# Reading a nanobody's interface with a DUF4265 protein

The target is a DUF4265 domain-containing protein, or possibly one domain of it.

Target sequence: MATANGQQTSGTSRTTFEVAFDLSPEAPDWPPVAVERLWGERTAVDSELRLLNVPFFARGVAYGDLVHVRPDHDRRELVFERLNGESGHSTVRITLLDGRARRDVQDRLRAAGCSWETAAQFAALLAVDVPADGDYRALRDWLTARSGEGAIEFQESAISARHLEQVPNFPA

Starting nanobody: DVQLQASGGGSVQAGGSLRLSCVASQNIDDFVGLGWYRQVPGSQRERVALIVHGIPRYAGSVEGRFTISRDNAKNSIYLQMNNLKPEDSAVYYCRASGDYVYWGQGTQVTVSS

Co-folded model of the target and the binder:
């Protein structure tokens, strides 16, 4: 279609959708929600979305990952079924155990090329996106040292194959 | 103004068990992290066990032998220490963390050969 007119189809369909991730309990009160909803962008493959958020709670997925979704008519939403492809990004959750560590942690994440999300109701929690081309070994070593000092704890929610290769003792 | 009162230390033979308790002066649901640390003279305090968001984690040297737990109704955190070794001898401190870090008084654990 060379030009937009009344029936120009170039902008008639949605390209972004929420996808629901049903969460497994890690502890009786954690995660604090049963479902996390992330935004995804439609790909050329049917029933596939590319994730546009870093997950707070969903494990096994990262920013930019390709996921297969199923419409759930009872819930009136799209539901995550399986990972179709890794983006190469990784997801790390950091919990600040000393509020004075916040600035140092955020500065280190910025220096590593990471972005992160916070939420008011979980102020001590950072959901971290580690870019595919990041130096994950250096970041993980730094986080491990801060954990040993009692400043943070962290969980490797989803570590891409690319980043796993950088950490020789990681089970792979 | 949070107060943490640790108790339950003592002397025990190697292979024995002890259970440490820590009572907080406020609701322990208010803290993002609850844990036990230990210190021998001349060394820094080291982490033994930690609950973060209800998920327990342990130092490698105690994993499989120690269990951290909590009782919200009693505002209490516990450390069950089994198969104790002389290397476990230390002053044990409970810690509660959030925006601020609070420490309990120490309780001595002594494990003899």
């Amino acid at each position: 279609m060379a030009t937009a007119n009344g029936q120009q189809t170039s902008g008639t369909s949605r390209t972004t959708f929420e996808v629901a991730f049903d969460l497994s309990p890690e502890a009786p009160d954690w995660p604090p929600v049963a479902v996390e909803r992330l935004w995804g962008e439609r790909t050329a493959v049917d029933s596939e979305l590319r994730l546009l958020n870093v997950p707070f709670f969903a494990r096994g997925v990262a920013y930019g990952d390709l996921v297969h979704v199923r419409p759930d008519h009872d819930r009136r939403e799209l539901v995550f079924e399986r990972l179709n492809g890794e983006s190469g990004h990784s997801t790390v959750r950091i919990t600040l155990l000393d509020g004075r560590a916040r600035r140092d942690v955020q500065d280190r994440l910025r220096a590593a090329g990471c972005s992160w999300e916070t939420a008011a109701q979980f102020a001590a929690l950072l959901a971290v996106d580690v870019p595919a081309d990041g130096d994950y070994r250096a970041l993980r070593d730094w986080l491990t040292a801060r954990s040993g000092e009692g400043a943070i704890e962290f969980q490797e929610s989803a570590i891409s194959a690319r980043h796993l290769e950088q950490v020789p003792n990681f089970p792979a | 103004d949070v107060q943490l009162q640790a108790s339950g230390g003592g002397s025990v033979q190697a292979g024995g068990s002890l259970r440490l308790s820590c009572v907080a002066s406020q609701n322990i649901d208010d803290f993002v992290g609850l844990g036990w640390y230990r210190q021998v003279p001349g060394s820094q305090r080291e982490r033994v066990a930690l609950i973060v968001h209800g998920i327990p984690r342990y130092a490698g040297s105690v994993e499989g032998r120690f269990t951290i737990s909590r009782d919200n109704a009693k505002n209490s955190i516990y450390l069950q220490m089994n198969n104790l070794k002389p290397e476990d001898s230390a002053v044990y401190y409970c810690r509660a963390s959030g925006d601020y870090v609070y420490w309990g008084q120490g309780t001595q654990v002594t494990v003899s050969s």

The site combines strand residues (Thr95, Glu153, Gln155), loop residues (Glu26, Trp30, Leu97, Ala124) and helical positions (Gly99, Ser147). Numbering runs sequentially along each chain, not by an antibody scheme, and mutations are always in the binder. Structures and outcomes alike come from computation, not from an assay.

## Trial 1: G33A + V52I + G98S

Problem: The binder's Gly33 (CDR1) grazes target Leu97, its Val52 (CDR2) rests against Thr95 and Leu97, and its Gly98 (CDR3) hydrogen-bonds backbone to backbone with target Gly99. What if all three grow?

Solution: The variant is predicted to bind far more weakly, with no reliable placement on the target. Crowding or lost glycine flexibility could be responsible.

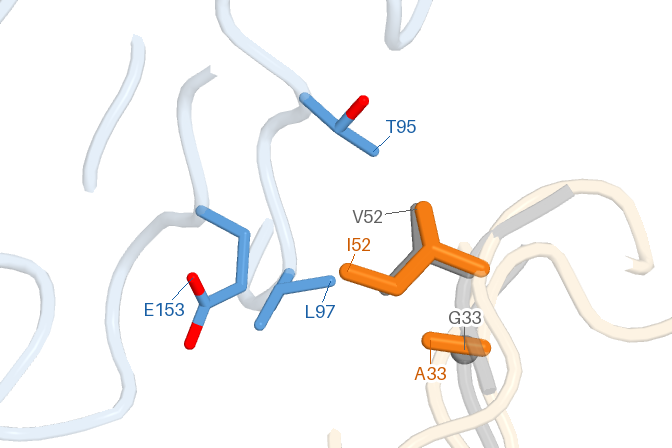
V52I and G33A near target Thr95, Leu97 and Glu153, with old side chains gray, new ones orange and target residues blue. In every panel, a dashed line is a polar contact in that particular model; a bond that most other predictions lack is treated as absent in the text.

## Trial 2: G33S + H53S + G98N

Problem: The same glycines turn polar. Binder His53 (CDR2), which lies against target Trp30 and Thr95 and hydrogen-bonds to the latter, shrinks to serine. How does this fare?

Solution: It underperforms badly in silico, and its position is uncertain. Losing the ring's contacts may matter, but the glycine changes are also suspects.

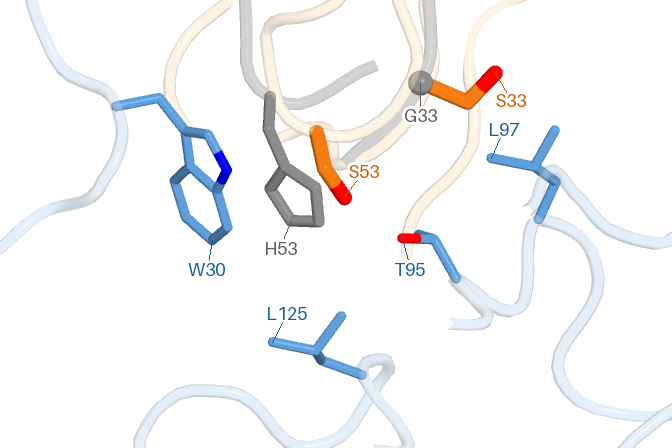
H53S and G33S overlaid on the earlier pose, with target Trp30, Thr95 and Leu97.

## Trial 3: V52I + I55L + D99E

Problem: Binder Val52 touches target Thr95 and Leu97, Ile55 (CDR2) touches Glu26 and Trp30, and Asp99 (CDR3) brushes Gly99. What do conservative swaps do here?

Solution: Predicted binding is weaker, and no dependable pose emerges. Similar chemistry can come in a different shape, though no contacts identify a cause.

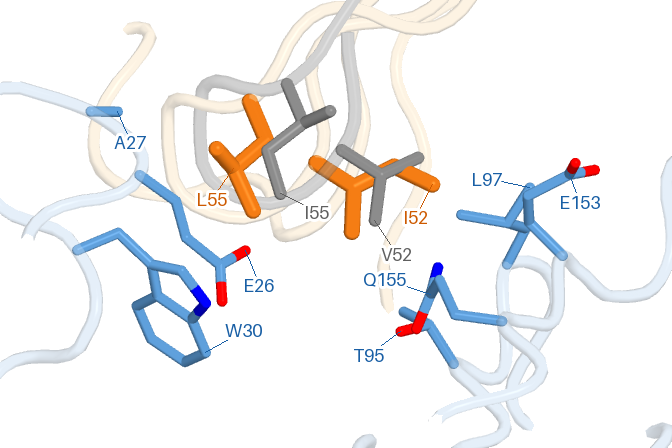
V52I and I55L among target Glu26, Trp30, Thr95 and Leu97.

## Trial 4: V32Q + G54V + R57K

Problem: Binder Val32 (CDR1) sits against target Thr95 and Ala124. In CDR2, Gly54 skims Ala27 and Arg57 forms a salt bridge with Glu153. What follows from glutamine, valine and lysine?

Solution: This variant underperforms by a wide margin in silico and cannot be placed with confidence. Glutamine may suit Val32's small nonpolar contact poorly, or valine may strain the loop at 54.

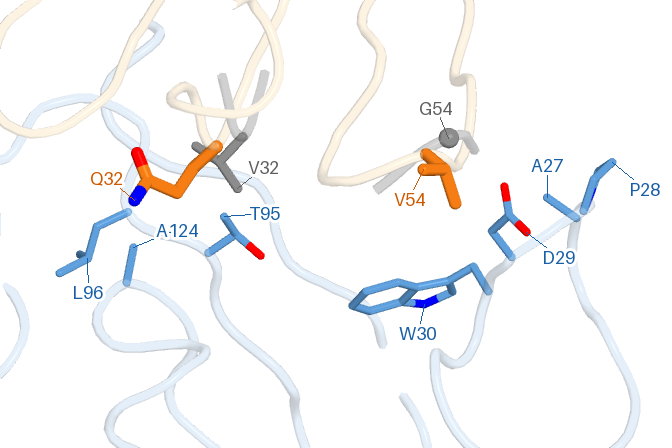
V32Q and G54V near target Ala27, Thr95 and Ala124.

## Trial 5: D30H + D99E

Problem: Binder Asp30 (CDR1) has no lasting target contact, and Asp99 only brushes target Gly99. What happens when one loses its charge and the other lengthens?

Solution: The pair is predicted to bind more tightly and becomes the best design so far. Glu99 makes a backbone-to-backbone hydrogen bond with target Gly99, and binder Arg95 (CDR3) gains one to the Leu97 backbone. His30 stays clear of the target. CDR3 may be better seated, though neither mutation can take sole credit.

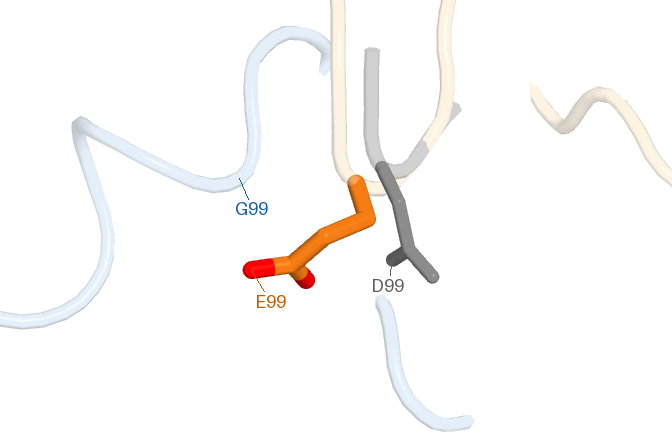
D99E beside target Gly99.

## Trial 6: V52F + H53G

Problem: Binder Val52, against target Thr95 and Leu97, gains a ring, while His53, against Trp30 and Thr95, loses its own. How does the exchange go?

Solution: Predicted binding falls steeply, leaving no trustworthy pose. In this loop, the new ring apparently does not make up for the old.

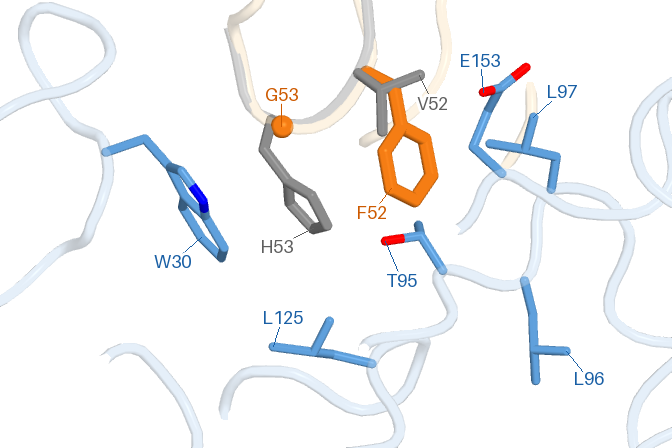
V52F and H53G overlaid on the earlier pose, with target Trp30, Thr95 and Leu97.

## Trial 7: H53G + R57K

Problem: Binder His53 again gives up its side-chain contacts with target Trp30 and Thr95, while Arg57, paired with Glu153, becomes lysine. What results?

Solution: The design is predicted to bind much more weakly, and its placement is unresolved. Lysine keeps the charge but offers fewer hydrogen-bond donors, which might compound the loss of histidine.

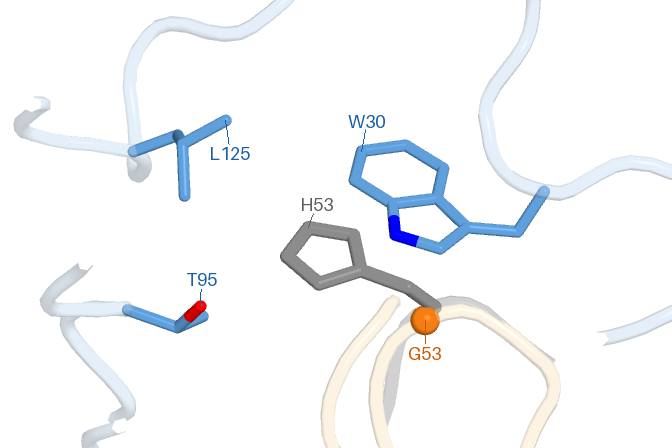
H53G overlaid on the earlier pose, with target Trp30, Thr95 and Leu125.

## Trial 8: H53G + I55M + R57K

Problem: To those mutations at the Trp30, Thr95 and Glu153 contacts, add methionine for binder Ile55, which now leans on target Glu26. Does the picture change?

Solution: Again the variant greatly underperforms the best design so far in silico, without a credible pose. Methionine is not enough to offset the other two mutations.

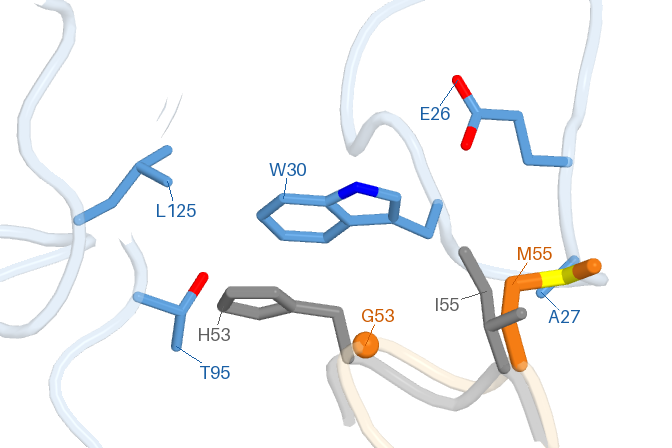
H53G and I55M overlaid on the earlier pose, with target Glu26, Trp30 and Thr95.

## Trial 9: V52F + I55M + R57K

Problem: His53 stays, while the binder changes at Val52 (by target Thr95 and Leu97), Ile55 (by Glu26) and Arg57 (by Glu153). What would you expect?

Solution: Predicted binding is about level, so the best design so far stands. Phe52 spans Thr95, Glu153 and Gln155, and binder Leu50 takes over the Leu97 contact. Met55 reaches Glu26 and Trp30, and Lys57 keeps the salt bridge. Gains and costs may cancel.

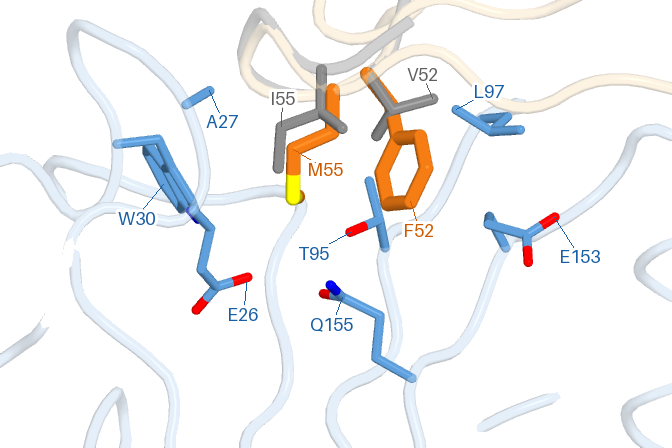
V52F and I55M with target Glu26, Trp30, Thr95, Glu153 and Gln155.

## Trial 10: V52F + R57K

Problem: Binder Val52 and Arg57, at target Thr95, Leu97 and Glu153, change as before, but Ile55 remains. Does that matter?

Solution: The variant is predicted to bind far more weakly and has no convincing pose. Only position 55 differs from trial 9, so methionine matters in this combination. Perhaps its flexible, unbranched chain helps the loop accommodate phenylalanine.

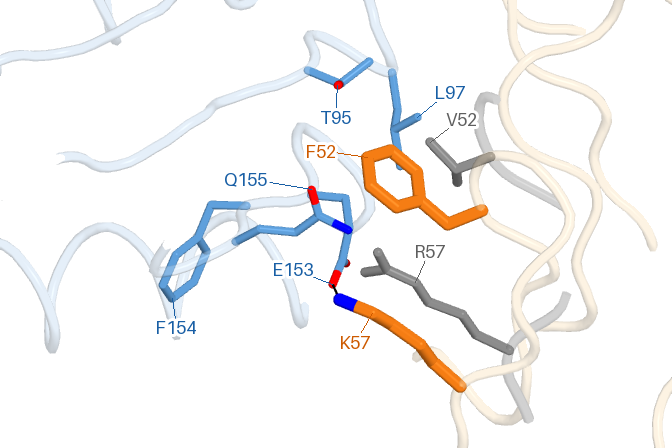
V52F and R57K near target Thr95, Glu153 and Gln155.

## Trial 11: G33D + R57G + G98D

Problem: Binder Gly33 grazes target Leu97, and Gly98 lightly touches target Asp98 and Gly99. Both become aspartate, and Arg57, the partner of Glu153, becomes glycine. How is the charge shift received?

Solution: In silico it underperforms severely, with no settled placement. Removing a salt bridge while adding negative charge plausibly suits this acidic site poorly.

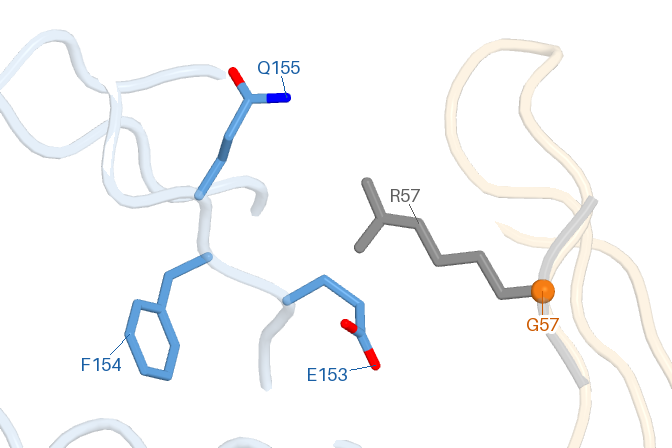
R57G overlaid on the earlier pose, with target Glu153, Phe154 and Gln155.

## Trial 12: V52A + R57S + R95G

Problem: Three binder side chains shrink: Val52 at target Thr95 and Leu97, Arg57 at Glu153, and Arg95, which hydrogen-bonds to the Leu97 and Gly150 backbones. What is the effect?

Solution: The design is predicted to bind more weakly, in a shifted pose. Ala52 and Gly95 lose steady contact, Ser57 only skims Glu153, and Val32 leaves Ala124. Binder Tyr37, Leu50 and Ile55 pick up Gly150, Leu97 and Trp30 respectively, which seemingly cannot repay the losses.

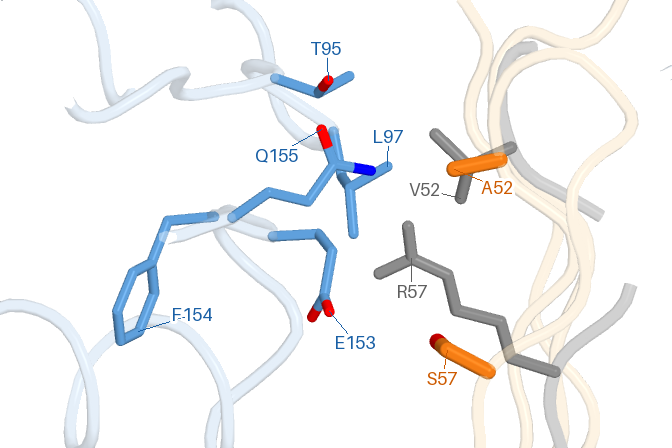
R57S and V52A near target Thr95, Leu97 and Glu153.

## Trial 13: H53R + R95W

Problem: Binder His53, at target Trp30 and Thr95, becomes arginine. Arg95, bonded to the Leu97 and Gly150 backbones, becomes tryptophan. How do larger side chains do?

Solution: They underperform heavily in silico, and the pose is indeterminate. A rigid indole probably cannot reproduce arginine's hydrogen bonds, and Arg53 may be too long.

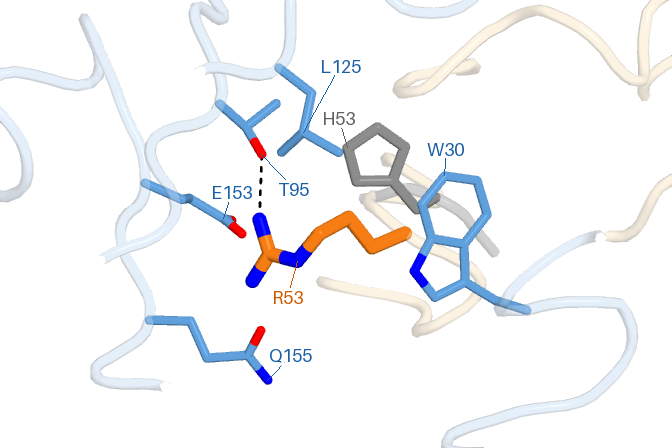
H53R among target Trp30, Thr95 and Gln155.

## Trial 14: V52F + I55M + G98D

Problem: Binder Val52 touches target Thr95 and Leu97, Ile55 touches Glu26, and Gly98 brushes target Asp98 and Gly99. What do phenylalanine, methionine and aspartate bring?

Solution: This set outperforms the best design so far in silico and replaces it. Phe52 covers Thr95, Glu153 and Gln155, Met55 meets Glu26 and Trp30, and binder Leu50 gains Leu97 as Ser97 loses it. Arg57 adds a hydrogen bond to the Phe154 backbone. The binder's Asp98 merely grazes Gly99. Broader coverage of the strands may help, but the advantage over trial 9 could come from Arg57, Asp98 or both.

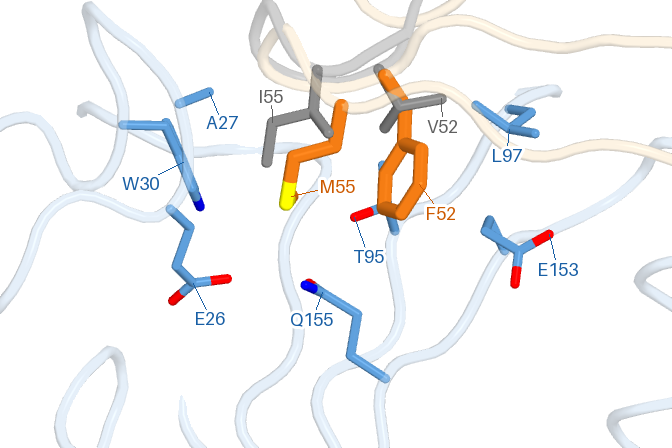
V52F and I55M with target Glu26, Trp30, Thr95, Glu153 and Gln155.

## Trial 15: H53G + P56T + R57K

Problem: Binder His53 contacts target Trp30 and Thr95, Pro56 (CDR2) has no lasting contact, and Arg57 holds Glu153 and the Phe154 backbone. What happens when they change alongside Phe52 and Met55?

Solution: The variant is predicted to bind more tightly and is carried forward. The pose shifts, and Gly53's backbone hydrogen-bonds to Trp30 and Gln155. Lys57 keeps the Glu153 salt bridge and bonds to Ser147, while Thr56 makes no steady contact. Binder Val32 gains Thr95 and Phe122, and Glu99 gains Ala123. Met55 leaves Glu26 and Trp30, and Arg95 releases Gly150.

H53G + R57K fared poorly in trials 7 and 8, so context matters. Removing proline may let the Phe52-bearing loop settle differently, although no trial isolates this.

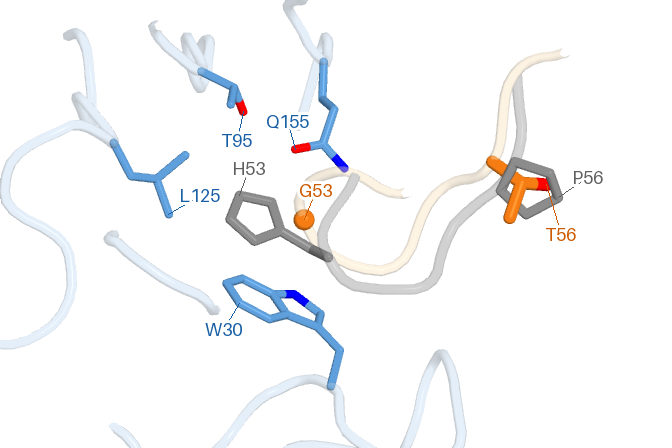
H53G and P56T near target Trp30, Thr95 and Gln155.

## The resulting design

The best overall is the trial 15 design, carrying D30H + V52F + H53G + I55M + P56T + R57K + G98D + D99E. It is predicted to bind far more tightly than the start, with a confidently modelled interface.

Final nanobody: DVQLQASGGGSVQAGGSLRLSCVASQNIDHFVGLGWYRQVPGSQRERVALIFGGMTKYAGSVEGRFTISRDNAKNSIYLQMNNLKPEDSAVYYCRASDEYVYWGQGTQVTVSS

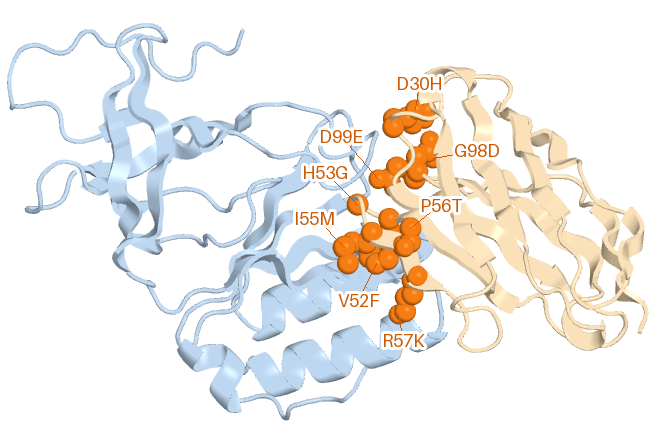
The final complex, with the target pale blue, the binder pale orange and mutated side chains as orange spheres.

## What this target wants

The predictions favor nonpolar cover across the target's strands and neighboring loops. Binder Phe52 lies over Thr95, Glu153 and Gln155, with Met55 against Gln155, Leu50 against Leu97 and Glu153, and Val32 against Thr95, Phe122 and Ala124. They also favor positive partners for Glu153, namely framework Arg47 and either arginine or lysine at 57.

Hydrogen bonds complete the modelled interface. Binder Arg95 and Ser97 bond to the Leu97 backbone, framework Asn72 to Asp29, and the Gly53 backbone to Trp30 and Gln155.

The predictions discourage combinations that replace binder Gly33 or Arg95, or remove the charge at 57, although each was tried only with other mutations. Above all, they favor treating CDR2 as a unit: Phe52 holds up only with Met55, and Gly53 only in the design that also has Phe52, Met55, Thr56, Lys57 and Asp98.